Fitting a nanobody to the strands of an ACT domain

A protein surface built largely from strands poses an awkward chemical problem. Greasy and charged side chains can lie side by side, and a binder has to cover the former without leaving the latter buried and unpaired. The target here was an ACT domain-containing protein from Bacillota, possibly a single domain of it, and the binder was a nanobody.

Target sequence: MVQQLSVFLQNKPGKLAALTRALAEGGIDIRALSIADTTDFGILRLLVSDTAKAKAILDAGNYAAGITGVTVVAVPDVPGGLARVLTLLADGGVDIEYMYSLIGRGEDRAYMVFRVSDEARLLALLEQDGLSTIADAQLGIR

Starting nanobody: QVQLQESGGGLVQAGGSLRLSCAASGNIFSTNAMGWYRQAPGKEREFVAAIDESIATLYADSVKGRFTISRDNAKNTVYLQMNSLKPEDTAVYYCASVRTRYWGQGTQVTVSS

This is the structural model for those sequences.
Amino acid sequence: MVQQLSVFLQNKPGKLAALTRALAEGGIDIRALSIADTTDFGILRLLVSDTAKAKAILDAGNYAAGITGVTVVAVPDVPGGLARVLTLLADGGVDIEYMYSLIGRGEDRAYMVFRVSDEARLLALLEQDGLSTIADAQLGIR
Amino acid sequence: QVQLQESGGGLVQAGGSLRLSCAASGNIFSTNAMGWYRQAPGKEREFVAAIDESIATLYADSVKGRFTISRDNAKNTVYLQMNSLKPEDTAVYYCASVRTRYWGQGTQVTVSS
């Protein structure tokens, strides 16, 4: 499991920019991000270079933030690579709550973040199909 | 599919407390953000509180400090503890799954002056 920050954002101009500036001032690098927008608020999901430090920065800024686990999968960076993974999960009965990509990628791999209904089942399916997961250390995350 | 059932509403005097419950049927509760909303007669439904899978919480300004949202993933249940209730808190309270936007049928809260 890789540590993800989840942050509630008010639907007001400039809130994301202010948050990213606060992290940058603390020396935090953003490895991946995703925003799920609702009528009343957004949910920002982040992978960062130092999760505990980033959490402390956000807490000090009175952001509503928490930490949860997600799975990072190395997906072949070719046509059909993602479709193969998504088909494997669907056939295995694993529902995807959300997914997003990391900023940047390996030479022949795209790294995809998954939050799923059944992580143990996800890991078993990936192993059976010869697909790799990526740990915090491999992403340069402390 | 997720089905949501609210309970715990009722009539209470101003300054009193109520605890609302929202039982979710189905799987995936622990991976979803859940919220409470309310609708007073003649008004639009408004946001009250949300809690995500990381236990982060968000509150509307009108209830901050008085209401507390919590979740028990083992029981697939979300709670709203409402303290220091005011007549303006009178409304039908709805539980919602934020991702799928499913709504419960609501539970009435009435705060008498």
């Amino acid at each position: 499991m890789v540590q993800q920050l989840s942050v509630f954002l008010q639907n007001k101009p400039g809130k994301l920019a202010a948050l990213t500036r606060a992290l940058a001032e603390g020396g935090i690098d953003i490895r991946a991000l995703s925003i799920a927008d609702t009528t009343d608020f957004g949910i920002l999901r982040l992978l960062v270079s130092d999760t505990a430090k980033a959490k402390a920065i956000l807490d000090a800024g009175n952001y509503a933030a928490g930490i949860t686990g997600v799975t990072v999968v190395a997906v072949p960076d070719v046509p059909g690579g993602l479709a193969r993974v998504l088909t494997l999960l669907a056939d295995g009965g694993v529902d995807i709550e959300y997914m997003y990509s990391l900023i940047g990628r390996g030479e022949d791999r795209a790294y995809m973040v998954f939050r799923v209904s059944d992580e143990a089942r996800l890991l078993a399916l990936l192993e059976q199909d010869g697909l790799s997961t990526i740990a915090d250390a491999q992403l340069g995350i402390r | 599919q997720v089905q949501l059932q609210e309970s715990g509403g009722g009539l209470v005097q101003a300054g009193g407390s109520l605890r609302l419950s929202c039982a979710a049927s189905g799987n995936i509760f622990s991976t979803n953000a859940m919220g409470w909303y309310r609708q007073a007669p003649g008004k639009e439904r408004e946001f009250v509180a949300a809690i995500d899978e990381s236990i982060a919480t968000l509150y509307a300004d009108s209830v901050k400090g008085r209401f507390t949202i919590s979740r028990d993933n083992a029981k697939n249940t979300v709670y709203l503890q409402m303290n220091s209730l005011k007549p303006e808190d009178t409304a039908v309270y709805y539980c919602a799954s934020v991702r799928t936007r499913y709504w419960g049928q609501g539970t009435q809260v009435t705060v008498s002056s």

Residues are numbered sequentially along each chain, with no antibody numbering scheme. Every structure and every effect on binding described here was computed, and none was measured. Each variant was built on the best design so far and compared with it.

The first variant, F29R in the binder's CDR1 loop, was predicted to be tolerated. Phe29 had no consistent partner, whereas the arginine formed salt bridges with the target's Asp95 and Glu97 and lay against Ser117. Exposed charge pairs often earn little because water competes for both partners, which may explain why the starting design stayed ahead.

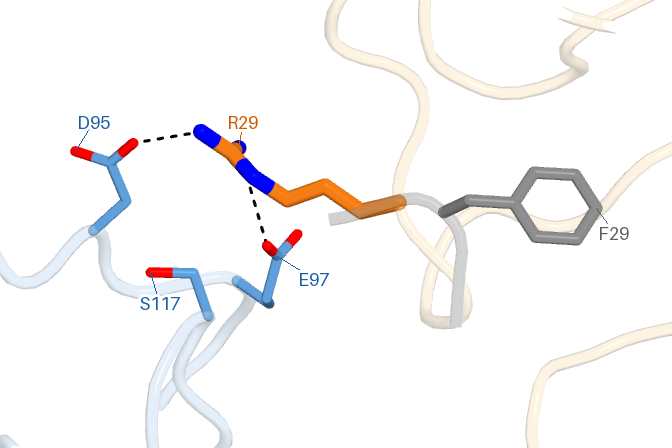
F29R with the target's Asp95, Glu97 and Ser117, showing the old side chain in gray, the new one in orange and target residues in blue. Only one of the repeated predictions is pictured each time, with dashes for its possible hydrogen bonds; only those that persist from model to model count as bonds in the text.

S30T in CDR1 together with A50T in CDR2 was predicted to bind worse. Ser30 had only grazed the target's Arg115, while Ala50 had rested against its Phe8 and Phe41. The variant gave no reliable model of the complex, so neither mutation could be singled out.

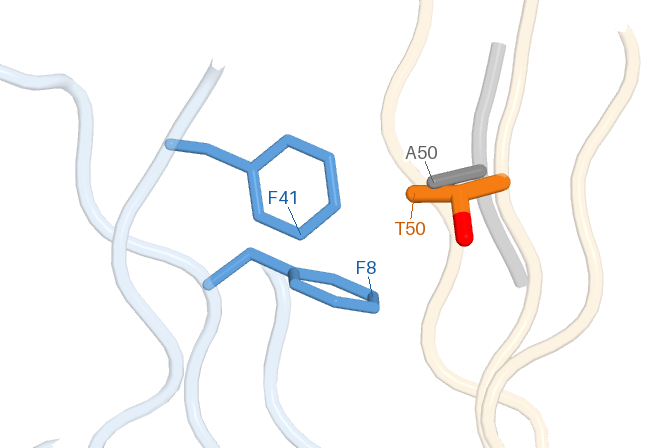
A50T beside the target's Phe8 and Phe41.

A33V, in CDR1, was predicted to be advantageous. The alanine had scarcely reached the target's Ile43, but valine packed against Ile43, Phe8 and Phe41, and the binder's Tyr37 gained a hydrogen bond to the target's Asp40. The extra methyl groups probably filled spare room over this hydrophobic patch. Val33 was carried forward.

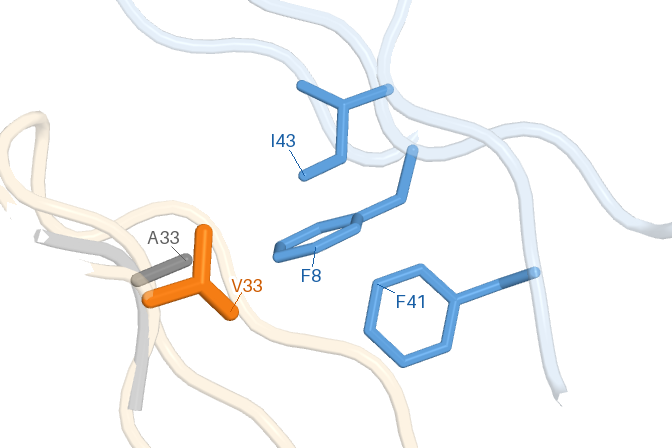
A33V with the target's Phe8, Phe41 and Ile43.

Combining T31W in CDR1 with R101T in CDR3 left predicted binding about the same. Tryptophan kept the threonine's packing against the target's Glu97 and Arg115 and reached Ser117, but gave up the hydrogen bond to Glu97. At position 101, a glancing contact with the target's Thr39 disappeared. Neither mutation was kept.

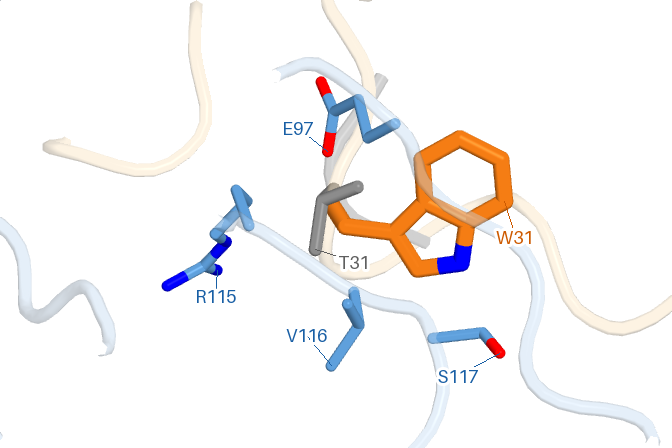
T31W among the target's Glu97, Arg115, Val116 and Ser117.

F29R returned alongside D52L in CDR2, and this variant was predicted to bind better. In this background Phe29 had touched the target's Glu97 and Ser117, and Arg29 touched only Ser117. Asp52 had lain against the target's Phe8, while leucine covered Ser6, Phe8 and Ile43. Since F29R alone had changed little earlier, replacing a charge beside an aromatic ring with hydrocarbon seemed the likelier source of the gain, though D52L was never tried alone. Both mutations stayed.

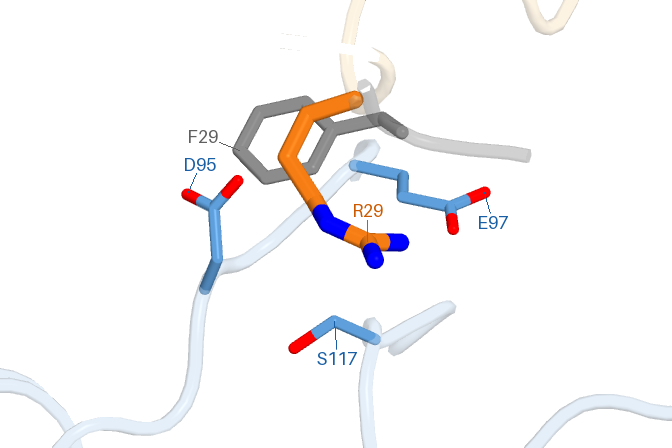
F29R near the target's Asp95, Glu97 and Ser117.

L52W was predicted to be severely damaging. Where leucine had fitted against the target's Ser6, Phe8 and Ile43, tryptophan yielded no dependable binding arrangement. Its rigid double ring was presumably too large for the space.

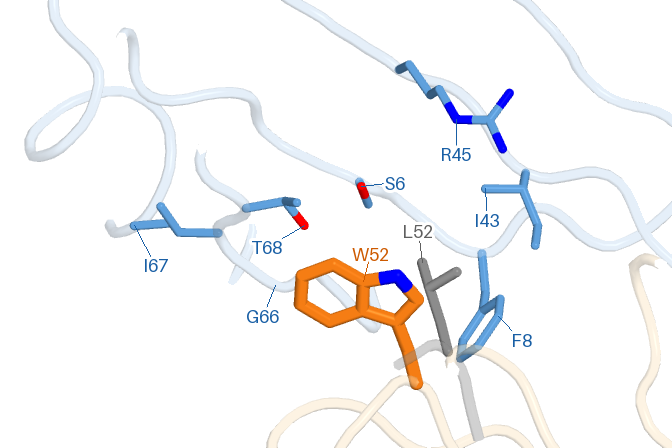
L52W with the target's Ser6, Phe8, Ile43 and nearby strand residues.

Further along CDR2, A56I was predicted to be tolerated. Alanine had touched the target's Phe8 and Ala65, and isoleucine added Ser6, Ala64 and Gly66, while the binder's Ile55 lost its contact with Gly66. There was apparently room for more hydrocarbon but no net reward, and Ala56 remained.

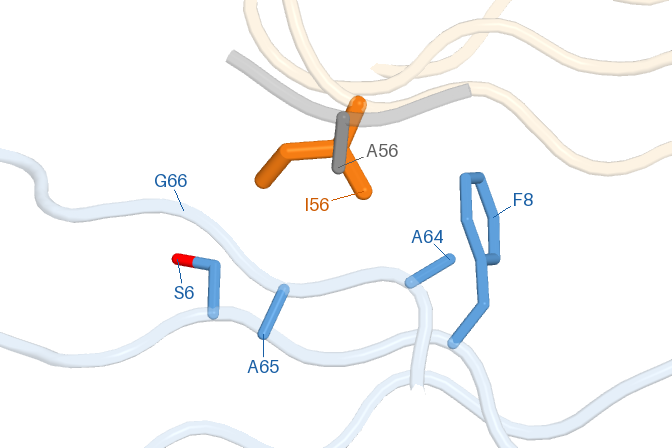
A56I with the target's Ser6, Phe8, Ala64, Ala65 and Gly66.

With A56S, the nanobody was predicted to bind far worse. Serine still met the target's Phe8, but traded packing on Ala65 for a hydrogen bond to the backbone of Gly66. That bond may not have repaid the cost of stripping water from a hydroxyl in a spot suited to nonpolar groups.

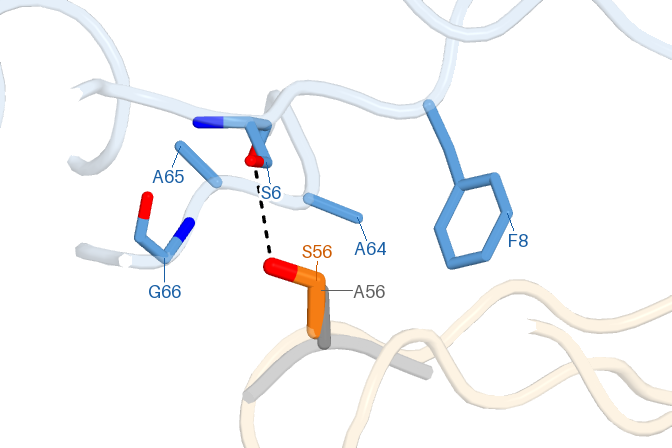
A56S with the target's Phe8, Ala65 and Gly66.

Another CDR2 mutation, L58K, was predicted to be damaging. Lysine lay against the target's Phe8 and Phe41 just as leucine had, although the binder's Val98 lost touch with Phe41. A flexible chain with a charged tip was probably a poorer cover for these rings.

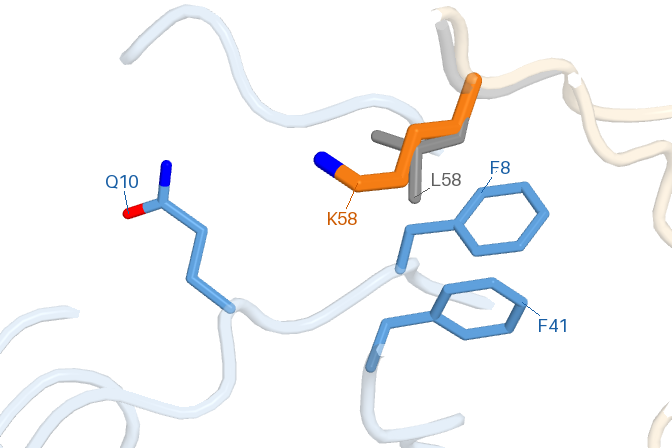
L58K beside the target's Phe8, Gln10 and Phe41.

A56H was predicted to bind much worse. Alanine's contacts with the target's Phe8 and Ala65 gave way to a complex that could not be modelled with confidence. Because isoleucine had been accepted and serine had not, histidine's polarity was a plausible cause, perhaps compounded by its ring shape.

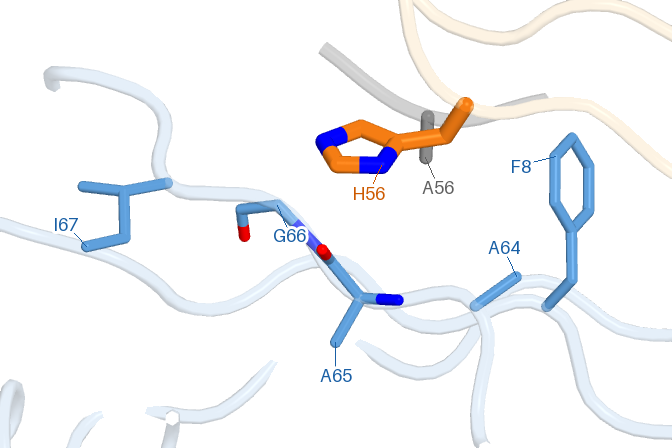
A56H with the target's Phe8 and the stretch from Ala64 to Ile67.

R29Y in CDR1 plus I55S in CDR2 made no appreciable difference to predicted binding. Tyrosine kept the arginine's contact with the target's Ser117 and added Glu97. Serine abandoned the isoleucine's packing along the target's Gly66, Ile67 and Thr68, although the binder's Ser54 picked up Gly66. Either both positions were forgiving or the effects cancelled, and the pair was set aside.

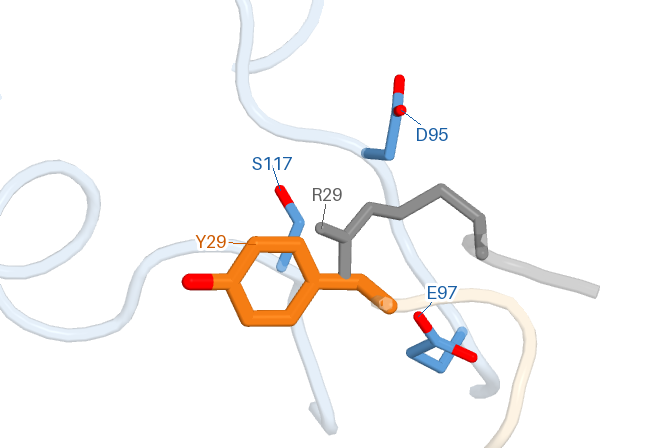
R29Y near the target's Asp95, Glu97 and Ser117.

For L52E, the prediction was worse binding. Glutamate held on to the target's Phe8 and hydrogen-bonded to Thr68, but lost leucine's packing on Ser6 and Ile43. As with the original aspartate, a carboxylate seemed a poor match for the hydrophobic patch.

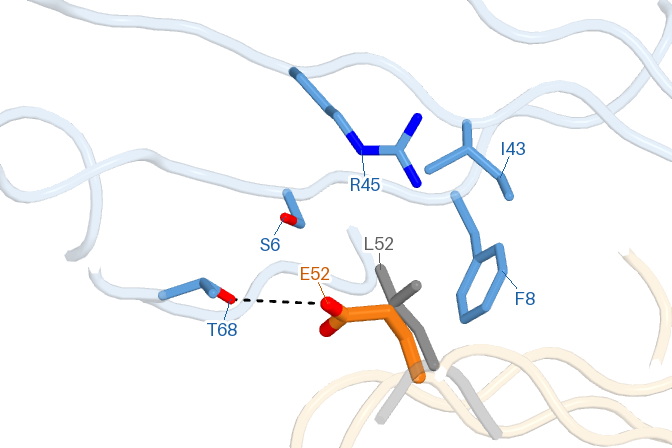
L52E with the target's Ser6, Phe8, Ile43, Arg45 and Thr68.

R99E, a charge reversal in CDR3, was predicted to be advantageous. Arg99 had paired with the target's Glu97 in the starting design, but by now sat close to the target's Arg45, positive against positive. Glutamate formed a salt bridge with Arg45 and packed against Ile43. Turning repulsion into attraction was the likely benefit, though contacts also shifted elsewhere. This became the best design so far.

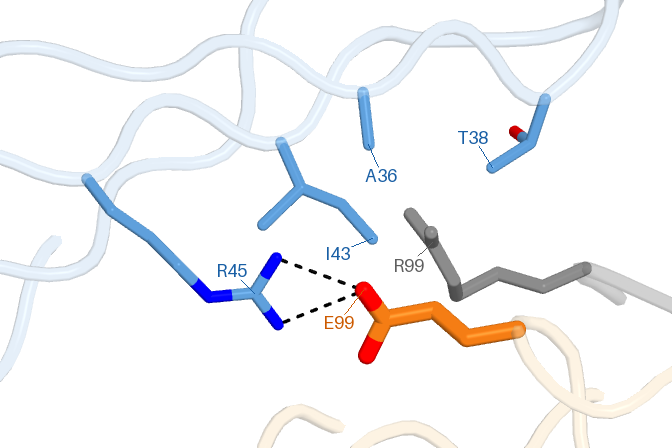
R99E with the target's Ala36, Thr38, Ile43 and Arg45.

Tried by itself, A50T was predicted to be damaging, in line with the earlier pair that included it. Threonine touched the target's Phe8 and Phe41 as alanine had, but the binder's Val33 lost contact with Phe41, and its Arg29 lost a hydrogen bond to the backbone of the target's Ser117. The larger, more polar side chain may have crowded the patch.

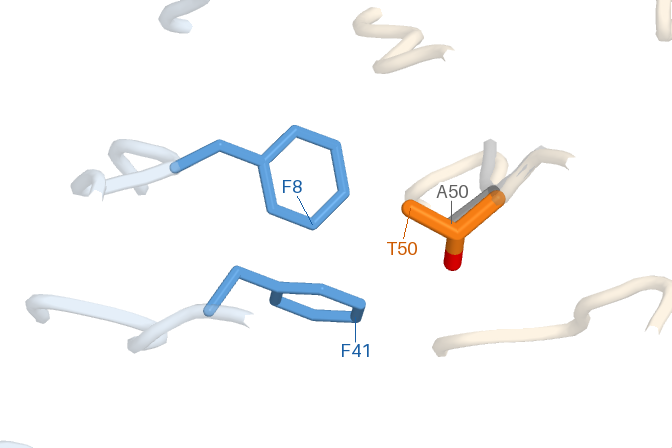
A50T against the target's Phe8 and Phe41.

A variant with I28T and N32E, both in CDR1, was predicted to bind far better. Neither residue at position 28 made a lasting target contact. Asn32 had hydrogen-bonded to the target's Glu97 and Arg115. Glutamate instead formed salt bridges with Arg45 and Arg115, hydrogen-bonded to Ser6 and Tyr98, and packed against Thr68, Tyr98 and Arg115. A carboxylate held between arginines offered a persuasive explanation, but the mutations were not separated, so a contribution from Thr28 could not be excluded. Both were kept.

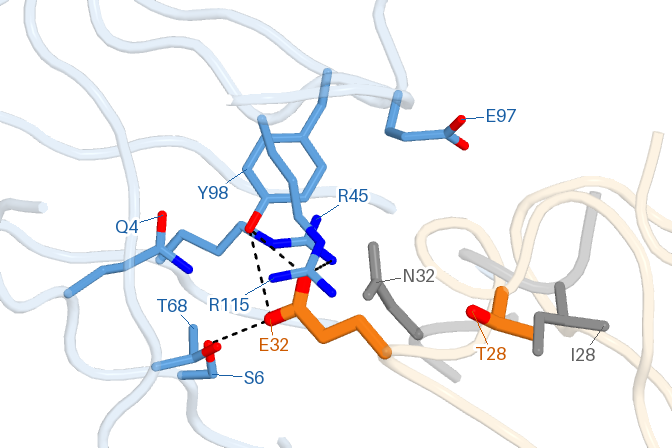
N32E and I28T, with target residues including Ser6, Arg45, Thr68, Tyr98 and Arg115.

That variant was the best overall. It carried I28T, F29R, N32E, A33V, D52L and R99E, had a confidently modelled interface, and was predicted to bind far better than the starting nanobody.

Final nanobody: QVQLQESGGGLVQAGGSLRLSCAASGNTRSTEVMGWYRQAPGKEREFVAAILESIATLYADSVKGRFTISRDNAKNTVYLQMNSLKPEDTAVYYCASVETRYWGQGTQVTVSS

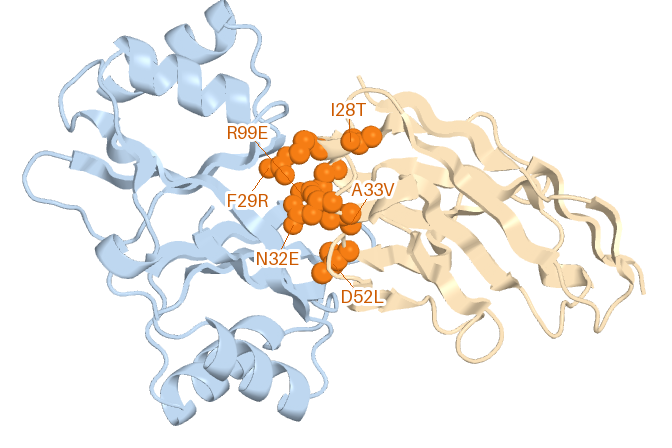
The final complex, with the target in pale blue, the binder in pale orange and side chains that differ from the start as orange spheres.

The predictions favored a binder that met this target with two kinds of chemistry. Over the target's Phe8, Phe41 and Ile43, they favored closely fitted nonpolar side chains: valine at binder position 33, alanine at 50, and leucine at 52 and 58, supported by the framework's Phe47, with alanine or isoleucine nearby at 56. Facing the target's Arg45 and Arg115, they favored acids, with the binder's Glu99 paired to Arg45, Glu53 to Arg115 and Glu32 to both. Binder positions 29, 31 and 55 appeared more permissive. The things to avoid, by these predictions, were a positive charge beside the target's Arg45, charged side chains at binder positions 52 and 58, polar ones at 50 and 56, and a ring as large as tryptophan at 52.